The site on actin-related protein 2/3 complex subunit 3 from Metakinetoplastina posed a mixed chemical problem: its loops and short helical stretches placed numerous glutamates beside methionines, prolines and aromatic rings. A binder had to cover nonpolar surface while accommodating nearby charge. None of these designs was made or assayed, and all structures and outcomes were computed.

Target sequence: MHSRWNGYEESSLLGCGVYPLRRTSRLTPPGPAPRMDEMIEEGEEEPQDIVDEAFYFFKPHMFFRNFPIKGAGDRVILYLTMYLHECLKKIVQLKREEAHSVLLNYATMPFASPGEKDFPFNAFFPAGNEEEQEKWREYAKQLRLEANARLIEKVFLFPEKDGTGNKFWMAFAKRPFLASS

Starting nanobody, 124 residues: EVQLVESGGGLVRAGGSLRLSCAASLRSPDDRIIRMGWFRQDPGKEREFVAAIRWSDGSTSYPDSVKGRFTISKDNARNAVYLQMNNLKPEDTAVYYCAVTYKDDSEKRVYFYWGQGTQVTVSS

Numbering ran sequentially along each chain, without an antibody scheme. Residues belong to the nanobody unless labelled as the target's. The starting design served as the parent sequence until a variant outranked it.

Step 1 combined Arg54Ser, Val110Tyr and Phe112Ala and was strongly disfavored by the calculation. No reliable binding mode emerged. In CDR3, Phe112 had rested against target Pro20, Met36, Met39 and Pro47, a patch that alanine probably could not fill. Val110 had touched target Glu45 and Pro47, and Arg54 in CDR2 had paired with target Glu41.

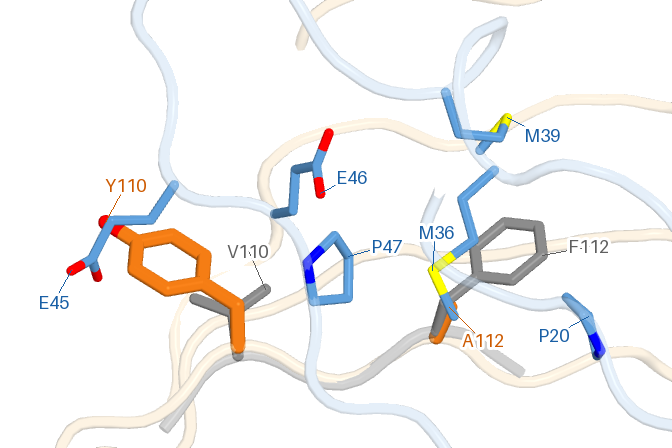
Val110Tyr and Phe112Ala near target Pro20, Met36, Met39 and Pro47, with old side chains gray, new ones orange and target residues blue. Each close-up shows one of several predicted models, with close polar atoms joined by dashes; the description keeps to bonds found in a majority of the models.

In step 2, Arg35Phe, Gly37Ser and Arg109Leu were expected to reduce affinity sharply, leaving the complex uncertain. Arg35 in CDR1 had formed salt bridges with target Glu41 and Glu44 and a hydrogen bond to the backbone of target Met39, none of which a phenyl ring could supply. Arg109 had lain against target Gln48 and Tyr56.

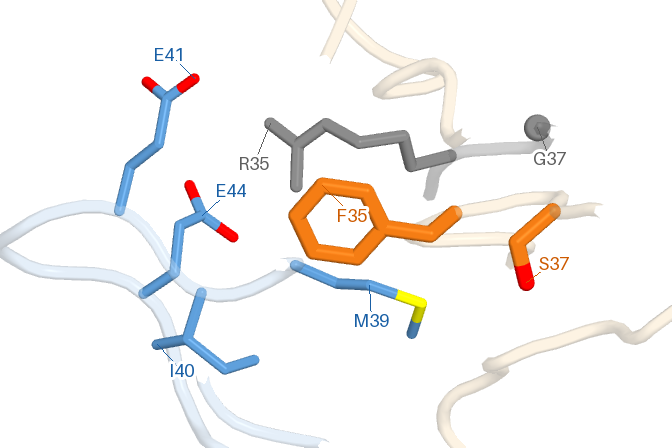
Arg35Phe and Gly37Ser beside target Met39, Glu41 and Glu44.

Step 3, Arg109Thr with Phe112Glu, was also heavily disfavored. The nanobody could not be placed reliably. Burying a carboxylate among the target's methionines and prolines was a plausible cost, although the shortening of residue 109 may have contributed.

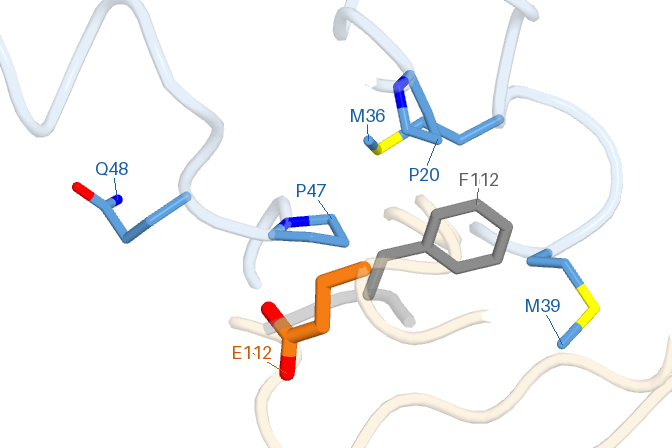
Phe112Glu laid onto the parent pose, near target Pro20, Met36, Met39 and Pro47.

Arg54Tyr, Asp104Glu and Phe112Trp, in step 4, were expected to reduce affinity greatly. The model gave no dependable arrangement. Tryptophan may have been too large for the patch under residue 112, and lengthening Asp104 may have disturbed its salt bridge with target Arg4.

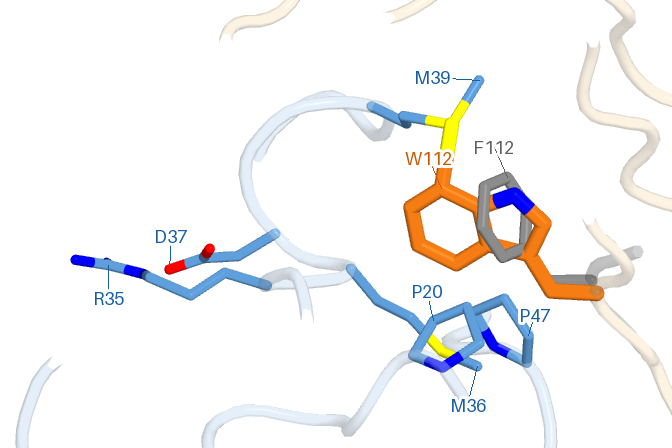
Phe112Trp with target Pro20, Met36, Met39 and Pro47.

The calculation strongly disfavored step 5, comprising Ala99Thr, Lys108Arg and Arg109Asn. Binding geometry was unresolved. Ala99 and Lys108 had only grazed the target, so the clearest loss was the long Arg109 side chain against target Gln48 and Tyr56, though crowding at position 99 was also possible.

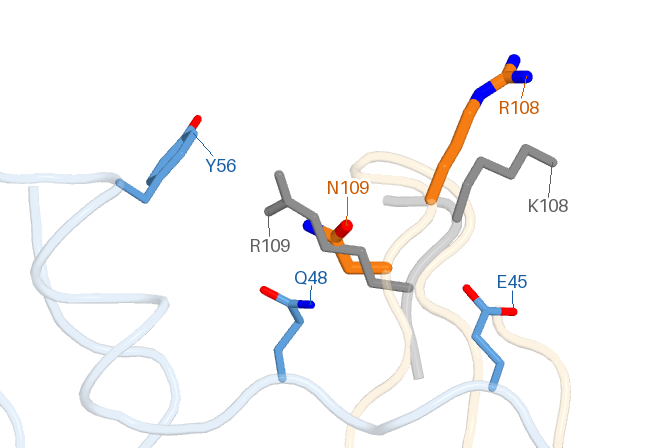
Arg109Asn and Lys108Arg near target Glu45, Gln48 and Tyr56.

Step 6 introduced Arg27Met, Gly37Leu and Tyr111Asn, which were expected to reduce affinity substantially. Although Arg27Met removed a positive charge close to target Arg4, no credible complex resulted. Leucine added bulk where Gly37 had just reached target Met39, and asparagine removed a ring that had contacted target Arg4, Trp5 and Gln48.

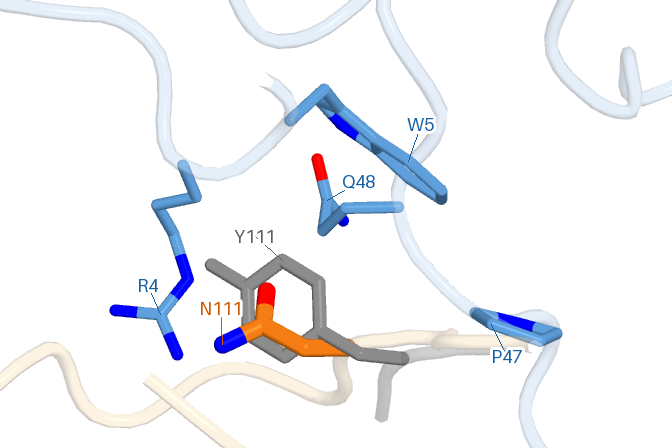
Tyr111Asn beside target Arg4, Trp5 and Gln48.

For step 7, Arg54Lys, Lys103Thr and Tyr113Arg were disfavored, though less severely. Lys54 paired with both Glu41 and Glu44 of the target, but Thr103 lost the salt bridge to target Glu45. Arg113 replaced a hydrogen bond to target Arg4 with a probable charge repulsion, and contact with target Trp5 was lost at positions 111 and 113.

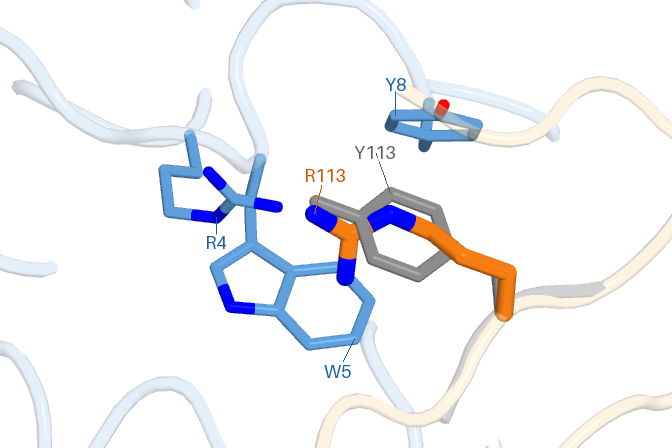
Tyr113Arg near target Arg4, Trp5 and Tyr8.

Step 8 paired Arg35Phe with Ala99Val and was expected to reduce affinity markedly. As in step 2, phenylalanine at 35 came with an undefined binding mode, consistent with a need for a polar tip there. Valine may also have crowded target Met39.

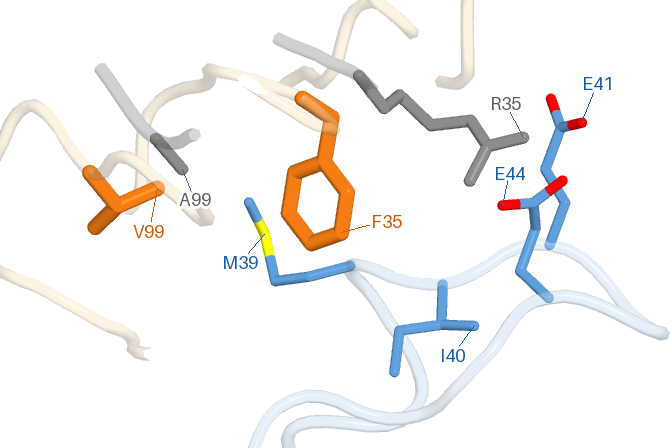
Arg35Phe and Ala99Val near target Met39, Ile40, Glu41 and Glu44.

Gly37Glu, Asp104Thr and Lys108Arg made up step 9, which the calculation strongly disfavored. The interface was indeterminate. Threonine could not reproduce the ion pair with target Arg4, while glutamate brought bulk and charge close to nonpolar target Met39.

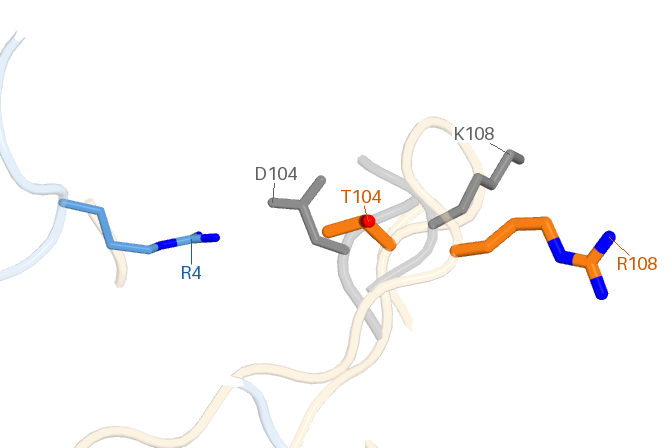
Lys108Arg and Asp104Thr laid onto the parent pose, with target Arg4.

In step 10, Asp104Gln and Phe112Val were expected to reduce affinity by a wide margin. No trustworthy complex formed in the model. Glutamine lacked the charge that had complemented target Arg4, and valine, although hydrophobic, was probably too short to span the methionine and proline patch.

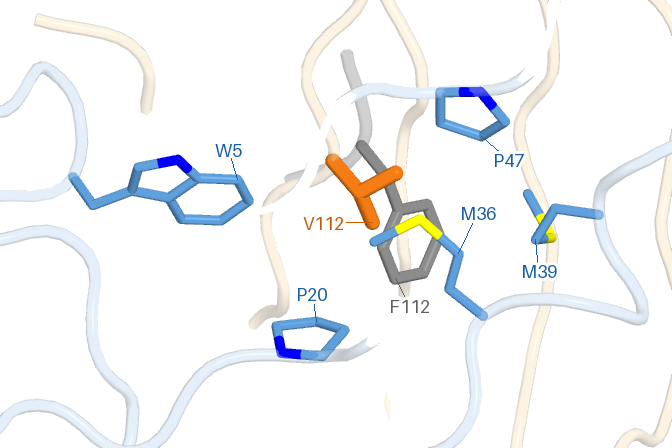
Phe112Val among target Trp5, Pro20, Met36, Met39 and Pro47.

Step 11, Ile34Phe with Arg54Asn, was expected to enhance affinity and became the parent sequence. The contacts did not explain the gain. Phe34 in CDR1 only brushed target Glu44 and Glu45, Asn54 gave up the salt bridge to target Glu41, and Tyr111 lost contact with target Trp5. That salt bridge was evidently dispensable in this combination.

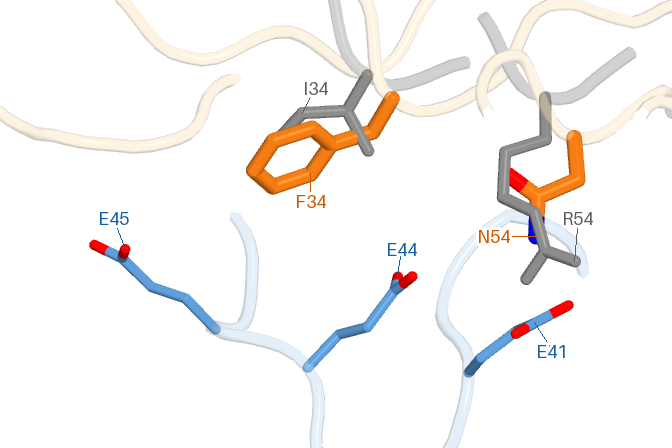
Arg54Asn and Ile34Phe near target Glu41, Glu44 and Glu45.

Step 12 added Arg109Asp, Tyr111Phe and Phe112Leu and was strongly disfavored against the new parent sequence. Its placement was unreliable. Aspartate introduced negative charge near an acidic target loop, Phe111 lacked the hydroxyl for hydrogen bonding to target Arg4, and leucine offered less surface than Phe112. Any of these could have mattered.

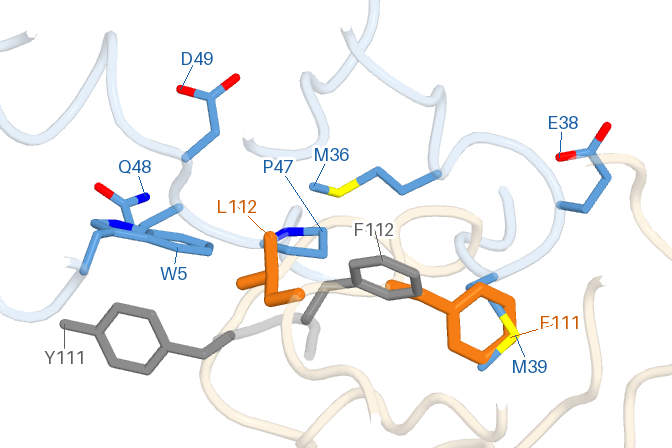
Phe112Leu and Tyr111Phe laid onto the parent pose, near target Trp5, Met36, Met39 and Pro47.

The calculation favored step 13, Arg35Lys, Tyr111Thr and Tyr113Ser, and all three replacements were carried forward. Lys35 exchanged the arginine's salt bridges for hydrogen bonds to the backbone of target Glu38 and Ile40, while lying against target Met39 and Ile40. Arg32 gained a salt bridge to target Glu44, and Phe34 settled against target Glu41 and Glu44. Thr111 made little contact, and Ser113 kept only the hydrogen bond to target Arg4, which lost its links to Tyr102 and Glu107. A closer CDR1 fit may have outweighed these CDR3 losses.

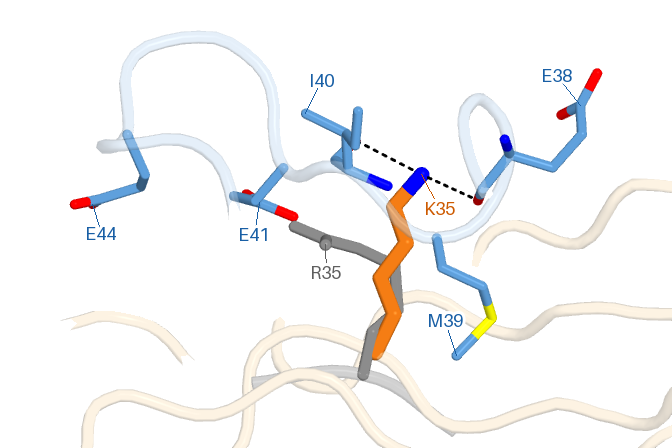
Arg35Lys with target Glu38, Met39, Ile40, Glu41 and Glu44.

Ser106Gly, Arg109Lys and Ser113Tyr, in step 14, were expected to reduce affinity considerably. The restored tyrosine reached target Tyr8 but made no hydrogen bond to target Arg4, and Lys109 only skimmed target Gln48. Lys35 also lost contact with target Ile40, suggesting a wider shift. Position 106 made no stable contact before or after, though glycine may have loosened the loop.

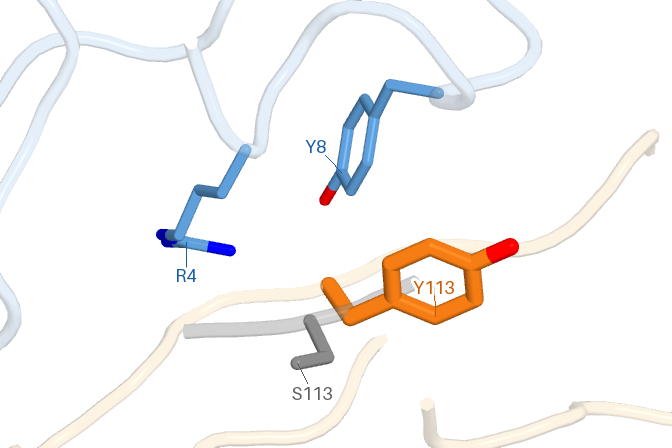
Ser113Tyr beside target Arg4 and Tyr8.

Step 15 combined Phe34Arg, Lys35Met and Val110Ile and was heavily disfavored. Arg34 gained a salt bridge to target Glu44 as Arg32 lost its own. Met35 retained nonpolar contact but could not donate the lysine's hydrogen bonds. Ile110 touched only target Pro47, losing the backbone hydrogen bond to target Gln48. These lost backbone interactions offered a likely explanation.

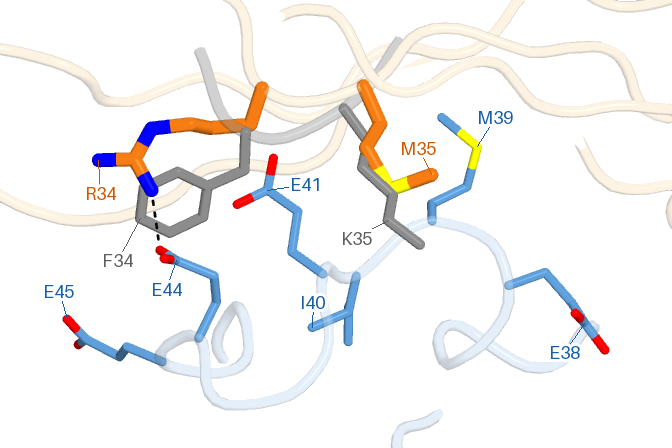
Lys35Met and Phe34Arg near target Glu38, Met39, Ile40 and Glu44.

In step 16, Arg32Phe, Asn54Ser and Ser61Ala were expected to enhance affinity and were retained. Ser54 kept the hydrogen bond to target Glu41 that Asn54 had by then formed, and Ser56 added another. Ala61 traded a hydrogen bond to target Glu38 for close packing, while Phe32 gave up the salt bridge and made no lasting contact. A better CDR2 fit around target Glu41 was a possible cause.

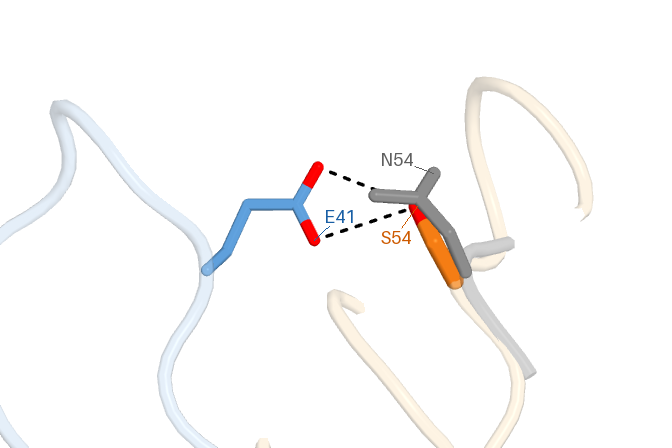
Asn54Ser beside target Glu41.

This variant was the best overall, with a confidently modelled interface and far better predicted binding than the start. It carried Arg32Phe, Ile34Phe, Arg35Lys, Arg54Ser, Ser61Ala, Tyr111Thr and Tyr113Ser.

Final sequence: EVQLVESGGGLVRAGGSLRLSCAASLRSPDDFIFKMGWFRQDPGKEREFVAAISWSDGSTAYPDSVKGRFTISKDNARNAVYLQMNNLKPEDTAVYYCAVTYKDDSEKRVTFSWGQGTQVTVSS

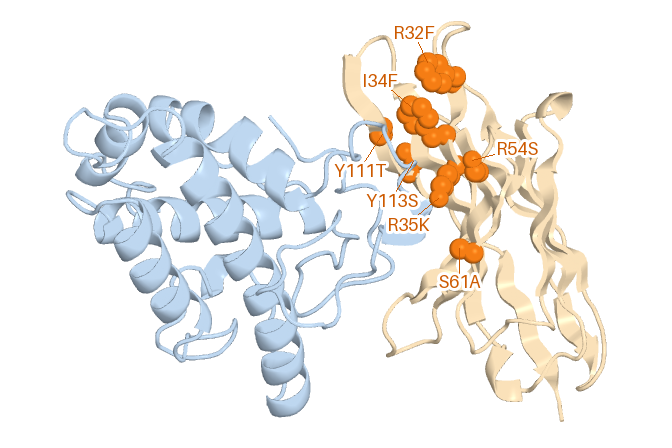
The final complex, with the target pale blue, the nanobody pale orange and side chains differing from the start as orange spheres.

Because replacements always came in groups, the preferences at individual positions remained inferences. The predictions favored a nonpolar center, with Phe112 on target Trp5, Pro20, Met36, Met39 and Pro47, Val110 holding the backbone of target Gln48, and Arg109 alongside. Framework Phe39 and Trp114 extended this surface. Around the acidic loop, they favored a long cationic hydrogen-bond donor at 35, a ring at 34 and a small polar residue at 54. Lys103 and Arg47 kept salt bridges to target Glu45 and Glu10, while small hydroxyl-bearing residues sufficed at 111 and 113.

The calculation disfavored every variant that replaced Phe112, Arg109, Val110 or Asp104, enlarged Gly37 or Ala99, made position 35 nonpolar, or placed arginine at 113 near target Arg4. Despite the target's many glutamates, the predictions favored close fit and hydrogen bonding over additional positive charge.